# Antibody Fv designs against a Bacillota heavy-metal-associated domain protein

Target, a heavy-metal-associated domain protein from Bacillota: MGTITKQYTLEGLCCGNCAAKIKKDVSLLNGVRSADVNTDTALLSLEIDSGWNPDVLSGEITRIAAAHDEDIIVKEALA

Starting Fv, with heavy (HC) and light (LC) chains each numbered sequentially: VH: EVQLVESGGGLVQPGKSLKLSCEASGFTFDDDYEHWVRQAPGRGLESVAYIHYEGGKKKYADAVKGRFTVSRDNAKNLLFLQMNILKSEDTAMYYCAREESDVTYWGQGTMVTVSS VL: DIQMTQSPSSLPASLGDRVTINCQASQDIVYQVNWYQQKPGKAPKLLIYYAWQLVDGVPSRFSGSGSGRDSSFTISSLESEDIGSYYCQQGFIIFYTFGPGTKLEIK

Here is the predicted structure of the unmutated complex.
């Protein structure tokens, strides 16, 4: 039951309240152990269960980000 | 202490205009959305419009699109709803609402009656 | 847009009853459901946010649960001051939508 770390760029993130809502919703997704949003760098950092499907998770993150700020483009950050 | 106060309601004839105001005070952060929500007598709650503090991001309910305009004066902490071409179905109590730390706060409402 | 449905529309109940109101969203809203109480002639009052979190000062007999599309609101033991209308509301997308309401009455 290991964990892995994933990072995403929230391009267009302009609002601290939006960042807080994204962090809260993502942190409670199945398979996500913790989430953090750095508003200065627009980075979303996740700790996820190693058995979780990263493609499904990426789709959920995109949906959540767009719900709170329609201008955000979510991209996976390079490790 | 957080407070929202609506004003500008009244009795108007169909086809006329009204402008509603909402004065906000006591909020810690100013980078969020503010909302107009209405309730017709004896009916449920219906979102009318929202606008972001910066003024560029806004949306309207289909029923008011093209007739209502939401705007802000950030220097005065005022939210506005310009209501043009009013119809009898626009008769409602109009509330402004805004979040502070995930809690949604509402004003007392201002009544708009559109009747010939 | 996200439609919200709510049941029952009318709920006659006796003092001390456990009452439950259900709400369903037209799409997955994670935990972004709020519950309001409204007294006649008054603005809606937020009781529960984020599915299960009580607003400070709200009595502990009120509770909420649910995730995804389905959520519920419960009063563990009905008191006379709980009479009024109750609305669920999604806060997932910026444009709020509300359930049609439940009128809670003493029978």
């Amino acid at each position: 039951m290991g964990t892995i770390t994933k990072q995403y760029t929230l391009e267009g993130l302009c609002c601290g309240n939006c960042a807080a809502k994204i962090k809260k919703d993502v942190s409670l997704l199945n398979g996500v152990r913790s989430a953090d949003v750095n508003t200065d760098t627009a980075l979303l950092s996740l700790e996820i269960d190693s058995g979780w499907n990263p493609d499904v998770l990426s789709g959920e993150i995109t949906r959540i980000a767009a719900a709170h700020d329609e201008d955000i483009i979510v991209k996976e950050a390079l490790a | 202490e957080v407070q929202l106060v609506e004003s500008g309601g009244g009795l108007v004839q169909p086809g006329k205009s009204l402008k509603l105001s909402c004065e906000a005070s006591g909020f810690t952060f100013d980078d969020d959305y503010e909302h107009w929500v209405r309730q017709a007598p004896g009916r449920g709650l219906e979102s009318v419009a929202y606008i972001h503090y910066e003024g560029g991001k806004k949306k309207y309910a289909d029923a008011v699109k093209g007739r209502f305009t939401v705007s802000r004066d950030n220097a005065k902490n005022l939210l506005f709803l310009q209501m043009n071409i009013l119809k009898s179905e626009d008769t409602a109590m109009y509330y402004c609402a805004r979040e502070e730390s995930d809690v949604t706060y509402w004003g007392q409402g201002t009544m708009v009656t559109v009747s010939s | 847009d996200i439609q919200m449905t709510q049941s029952p529309s009318s709920l006659p109940a006796s003092l001390g009853d456990r009452v439950t109101i259900n709400c369903q969203a037209s799409q997955d809203i994670v935990y972004q459901v709020n519950w309001y109480q409204q007294k006649p002639g008054k603005a809606p009052k937020l009781l529960i946010y984020y599915a299960w979190q009580l607003v400070d000062g709200v009595p502990s007999r009120f509770s909420g649960s649910g995730s995804g599309r389905d959520s519920s609101f419960t009063i563990s033991s009905l008191e006379s001051e709980d009479i009024g209308s109750y609305y669920c509301q999604q806060g997932f997308i910026i444009f709020y939508t509300f359930g049609p309401g439940t009128k809670l009455e003493i029978k």

All structures and outcomes here were predicted by a model, and none was tested in the laboratory.

## The CDR3 loops

Design 1 changed LC glycine 91, which only grazed target His68, to threonine. Predicted binding was much stronger, making this the current lead. The backbone of Thr91 hydrogen-bonded to target Lys21, and the HC gained contacts with target Cys14, Cys15 and Asn17. Threonine is less flexible than glycine and may have steadied the loop.

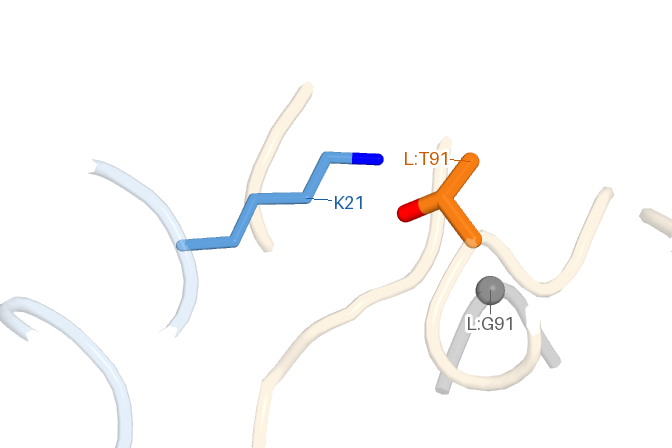
LC glycine 91 to threonine beside target Lys21, with the old side chain gray, the new one orange and target residues blue. These views use one predicted model apiece and draw its polar contacts as dashes; the discussion ignores those that don't recur across predictions.

Design 2 changed LC isoleucine 94 to glutamine. The isoleucine had shared a backbone-to-backbone hydrogen bond with target Ala67. Predicted binding fell sharply. No reliable pose emerged, so contacts could not explain the loss.

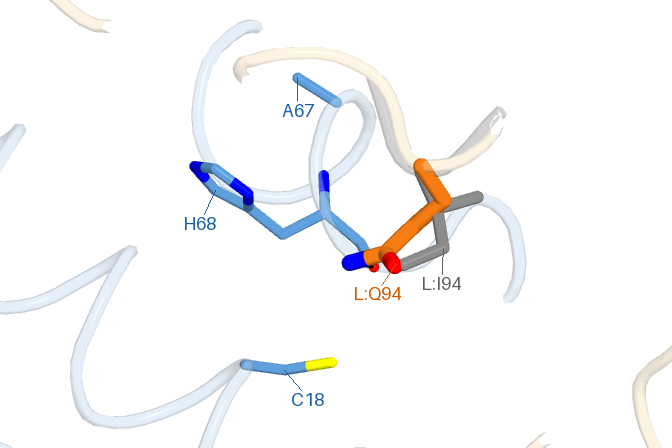
LC isoleucine 94 to glutamine, with target Cys18, Ala67 and His68.

Next door, LC isoleucine 93 rested against target Ala67, and design 3 changed it to threonine. The result was much weaker predicted binding. Thr93 still met Ala67, but LC Tyr96 lost its hydrogen bond to target Lys21. A smaller, polar side chain was probably a poorer partner for alanine's methyl group.

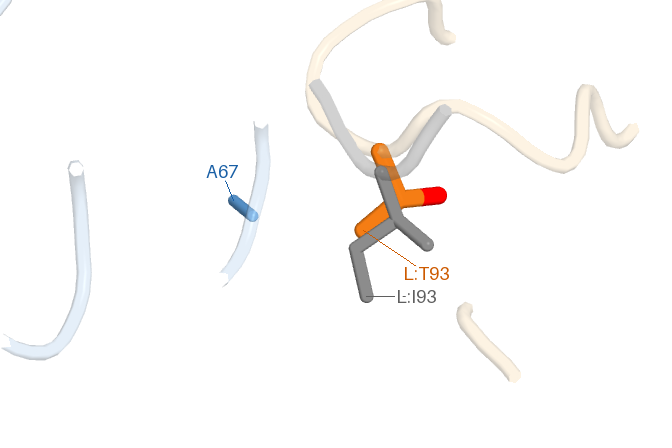
LC isoleucine 93 to threonine beside target Ala67.

Design 4 changed HC serine 101, in faint contact with target Asn17, to leucine. Predicted binding was essentially unchanged, and the lead was kept. The leucine's backbone hydrogen-bonded to Asn17, while HC Asp32 and His52 lost bonds to the target backbone, perhaps cancelling the gain.

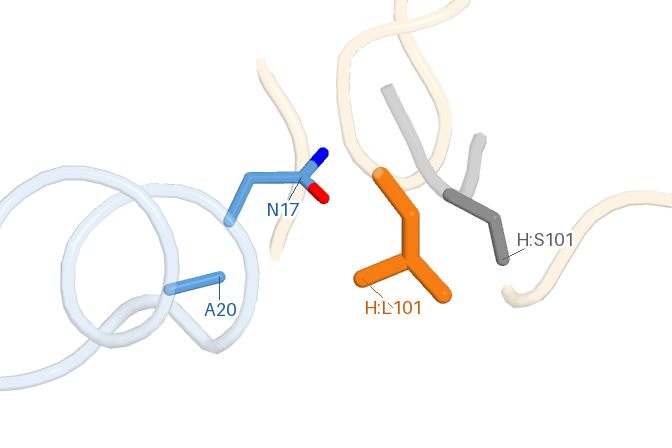
HC serine 101 to leucine, with target Asn17 and Ala20.

## The CDR1 loops and their neighbors

Design 5 changed LC aspartate 28 to histidine. The aspartate had lain against target Arg63, forming a salt bridge and a backbone hydrogen bond. Predicted binding weakened. Only the backbone bond survived, suggesting that the negative charge had been useful opposite the arginine.

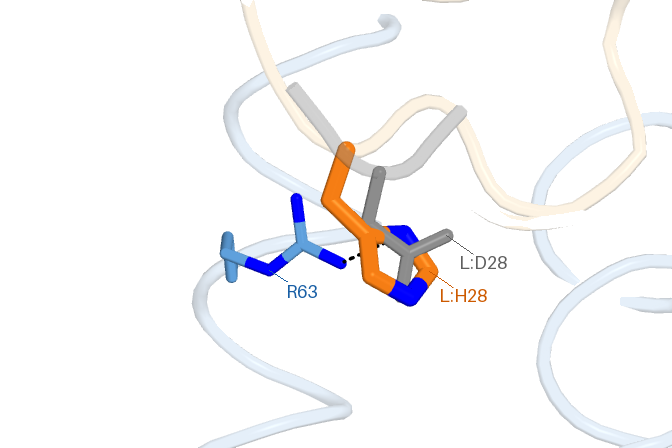
LC aspartate 28 to histidine beside target Arg63.

Design 6 combined LC glutamine 32 to histidine with LC isoleucine 94 to glutamine. Gln32 had nestled among target Lys21, Asp25 and His68 and hydrogen-bonded to Asp25, while Ile94 had made its backbone bond with Ala67. Predicted binding was stronger, and both substitutions entered the current lead.

His32 kept the glutamine's contacts, and Gln94 hydrogen-bonded to the backbone of target His68. HC Tyr33, Tyr50 and Lys57 gained bonds to target Asp69, Glu70 and Gly12, respectively. Comparison with design 2 showed that His32 helped when Gln94 was present, perhaps because a rigid ring filled the site better while remaining polar. Whether Gln94 itself helped was unresolved.

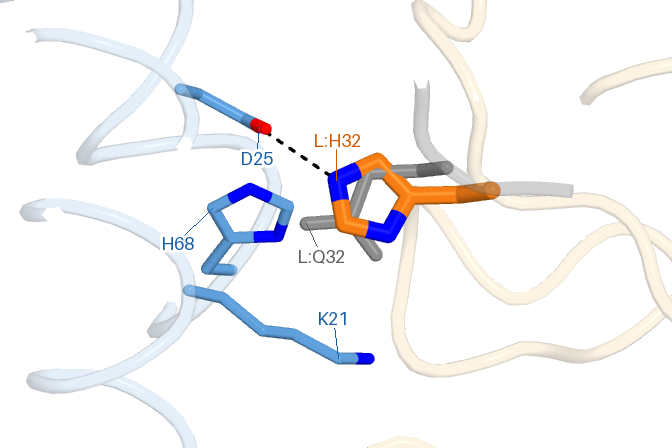
LC glutamine 32 to histidine among target Lys21, Asp25 and His68.

Design 7 changed HC aspartate 32 to tyrosine and LC valine 30 to phenylalanine. The aspartate had hydrogen-bonded to target Asn17, and the valine had leaned on target Asp25. This pair made predicted binding far weaker. The pose moved, leaving Tyr32 without a stable contact and Phe30 against target Val56 and Gly59. Either ring may have been too bulky for the original fit.

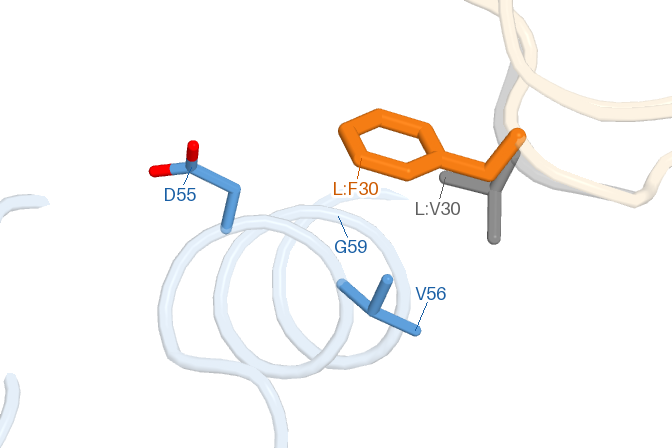
LC valine 30 to phenylalanine near target Asp55, Val56 and Gly59, with the old binder overlaid on the new pose.

## The HC loops and the LC contacts around them

Design 8 paired HC lysine 57 to glycine with LC aspartate 28 to alanine. Lys57 had formed a salt bridge with target Asp69, touched Cys14 and hydrogen-bonded to the backbones of Gly12 and Glu70. Asp28 only brushed target Arg63 in this lead. Predicted binding declined. Gly57 scarcely reached Glu70, while Ala28 made a backbone bond to Arg63. Losing the lysine's reach and charge was a plausible cause, though neither substitution was tried alone.

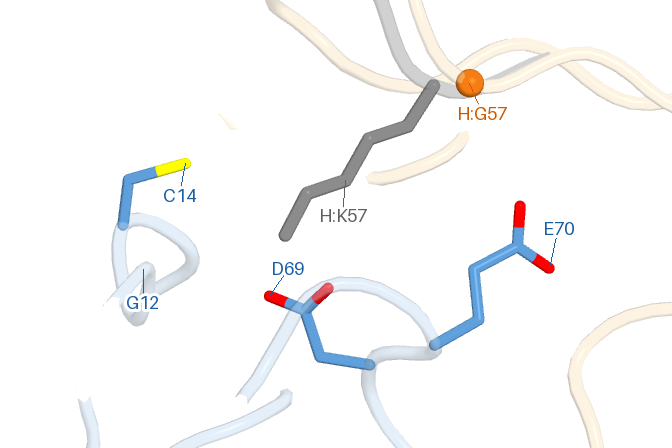
HC lysine 57 to glycine, with target Gly12, Cys14, Asp69 and Glu70.

In design 9, HC aspartate 31 went to phenylalanine and HC tyrosine 50 to histidine. Asp31 had bonded backbone to backbone with target Gly16, and Tyr50 had touched and hydrogen-bonded to target Glu70. Predicted binding was much weaker. Phe31 merely skimmed target Cys14, Cys15 and Gly16, and the shorter His50 held no steady contact. Either loss could have loosened the HC's hold.

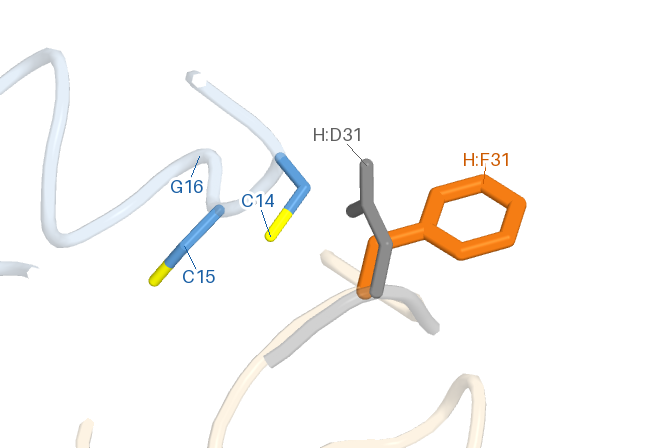
HC aspartate 31 to phenylalanine beside target Cys14, Cys15 and Gly16.

Design 10 changed HC lysine 58, which hardly touched target Glu70, to valine, and LC glutamine 94, bonded to the backbone of target His68, to tryptophan. A large drop in predicted binding followed. Val58 made no lasting contact, and Trp94 hydrogen-bonded to Glu70. HC Tyr33 switched partners, and HC Asp32 lost its bond to target Asn17. The large indole may have disturbed the HC's fit, but the valine could also have contributed.

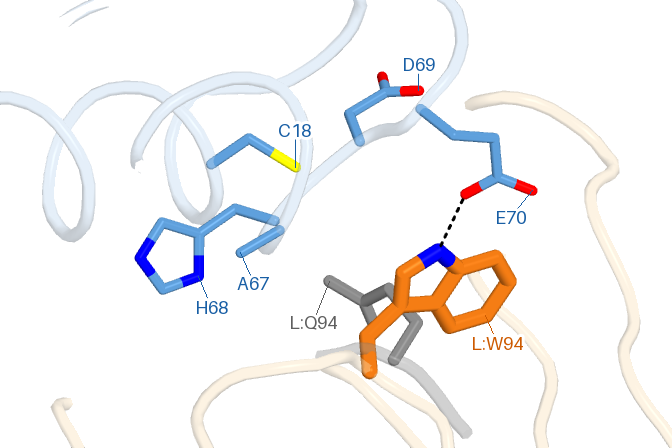
LC glutamine 94 to tryptophan, with target Cys18, Ala67, His68, Asp69 and Glu70.

Design 11 changed HC glutamate 54 to lysine and HC aspartate 102 to histidine. Glu54 had grazed target Cys14, and Asp102 had formed a salt bridge with target Lys24. Predicted binding was weaker. Lys54 found no steady partner, and His102 lay against target Lys21 and Lys24 without the salt bridge. Removing an acid beside these lysines probably hurt, although its effect was not isolated.

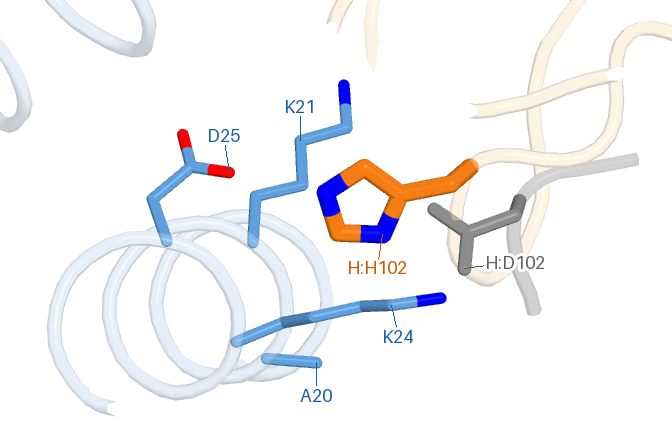
HC aspartate 102 to histidine, with target Ala20, Lys21, Lys24 and Asp25.

Design 12 shortened HC glutamate 100, at the fringe of target Asn17, to aspartate. Predicted binding weakened. Asp100 was just as peripheral, so its own contacts offered no explanation. HC Ser101 gained hydrogen bonds while HC Tyr50 and Lys57 lost theirs to target Glu70, suggesting an indirect effect.

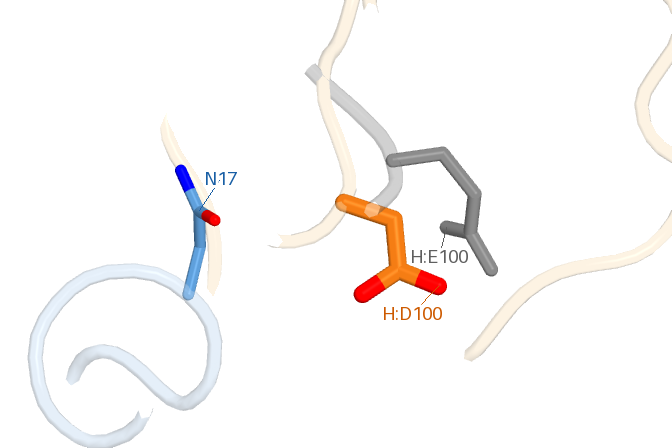
HC glutamate 100 to aspartate near target Asn17.

## The LC against the target helices

Design 13 changed LC histidine 32 to tyrosine. The histidine had sat among target Lys21, Asp25 and His68, hydrogen-bonded to Asp25. Predicted binding became far weaker, and no dependable pose was found. A site that accommodated glutamine and histidine may have lacked room for tyrosine.

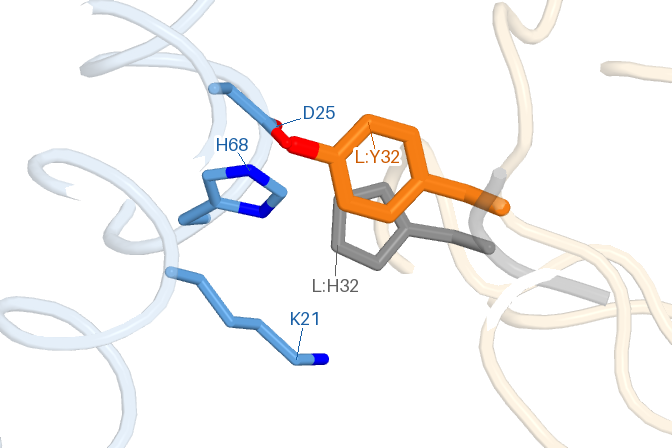
LC histidine 32 to tyrosine, overlaid on the earlier pose with target Lys21, Asp25 and His68.

Design 14 changed LC phenylalanine 92 to valine. The phenylalanine had pressed against target Arg63, Ala67 and His68, with a backbone hydrogen bond to His68. Predicted binding strengthened, and this design became the current lead.

Val92 gave up Arg63 but kept the other contacts. As the pose shifted, HC Glu99 hydrogen-bonded to target Asn17 and HC Ser101 to target Lys24, while HC Tyr33 and Tyr50 lost their bonds to target Asp69 and Glu70. The smaller side chain may have let HC CDR3 settle against the helix.

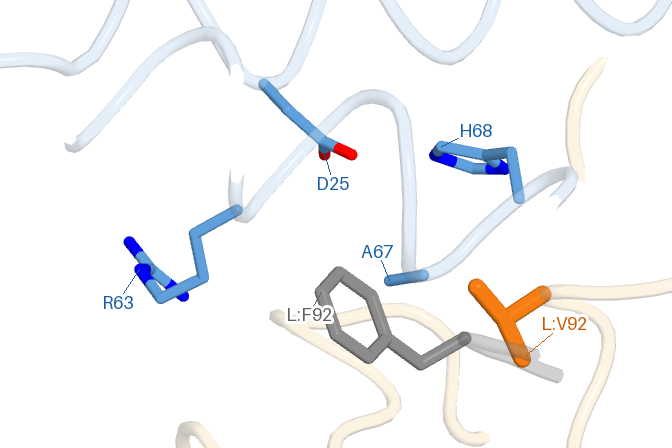
LC phenylalanine 92 to valine, with target Asp25, Arg63, Ala67 and His68.

Design 15 changed LC tyrosine 50 to aspartate. The tyrosine had covered target Lys24 and Leu28 and hydrogen-bonded to Asp25. Predicted binding dropped steeply. Asp50 formed a salt bridge with Lys24, but the ring's contacts vanished, along with the bonds newly made by HC Glu99 and Ser101. The charge pair apparently could not replace the aromatic packing, and nearby Asp25 may have repelled the new acid.

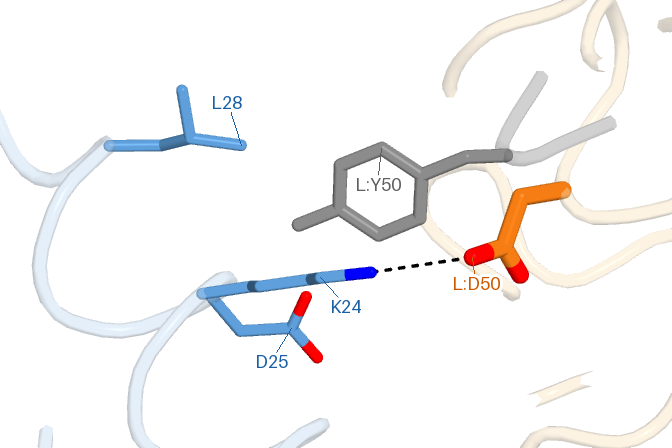
LC tyrosine 50 to aspartate beside target Lys24, Asp25 and Leu28.

## The interface as a whole

Design 14 was the best overall, with a confidently modelled interface and much stronger predicted binding than the start. It carried four LC substitutions: glutamine 32 to histidine, glycine 91 to threonine, phenylalanine 92 to valine and isoleucine 94 to glutamine. In this pose, LC Gln94 hydrogen-bonded to target Asn17, LC His32 also bonded to target His68, and LC Asp28 again formed a salt bridge with target Arg63.

Its sequence was: VH: EVQLVESGGGLVQPGKSLKLSCEASGFTFDDDYEHWVRQAPGRGLESVAYIHYEGGKKKYADAVKGRFTVSRDNAKNLLFLQMNILKSEDTAMYYCAREESDVTYWGQGTMVTVSS VL: DIQMTQSPSSLPASLGDRVTINCQASQDIVYHVNWYQQKPGKAPKLLIYYAWQLVDGVPSRFSGSGSGRDSSFTISSLESEDIGSYYCQQTVIQFYTFGPGTKLEIK

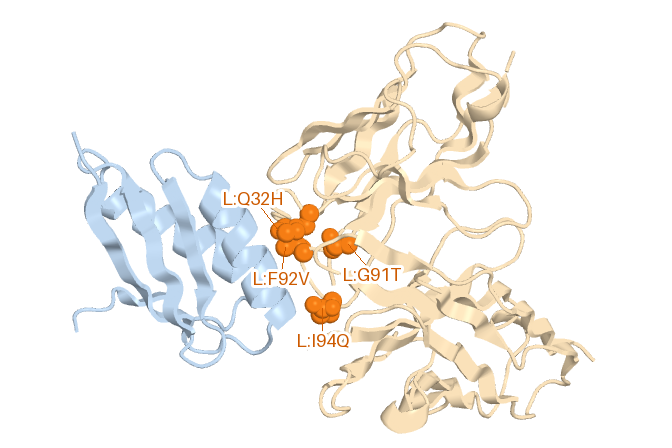
The final complex, with the target pale blue, the binder pale orange and side chains that differ from the start as orange spheres.

The predictions favored compact residues in the middle of the interface: histidine at LC 32 among target Lys21, Asp25 and His68, threonine at LC 91, and valine at LC 92 against target Ala67 and His68. They also favored keeping nonpolar isoleucine at LC 93 and tyrosine at LC 50, which covered target Leu28 together with LC Tyr31 and Trp52.

Around this core, the preferred model placed acids at HC 99, HC 102 and LC 28, opposite target Lys21, Lys24 and Arg63, respectively. HC Ser101 added hydrogen bonds to Lys24, and HC Asp31 and Tyr33 met target Cys15.

The predictions argued against tyrosine at LC 32, trading the LC 50 ring for a charge, shortening HC Glu100 and removing acids that faced basic target residues. Large rings at LC 30, LC 94, HC 31 and HC 32 were also disfavored, though each was tried only in a pair. Glutamine at LC 94 was favored only in company with LC His32.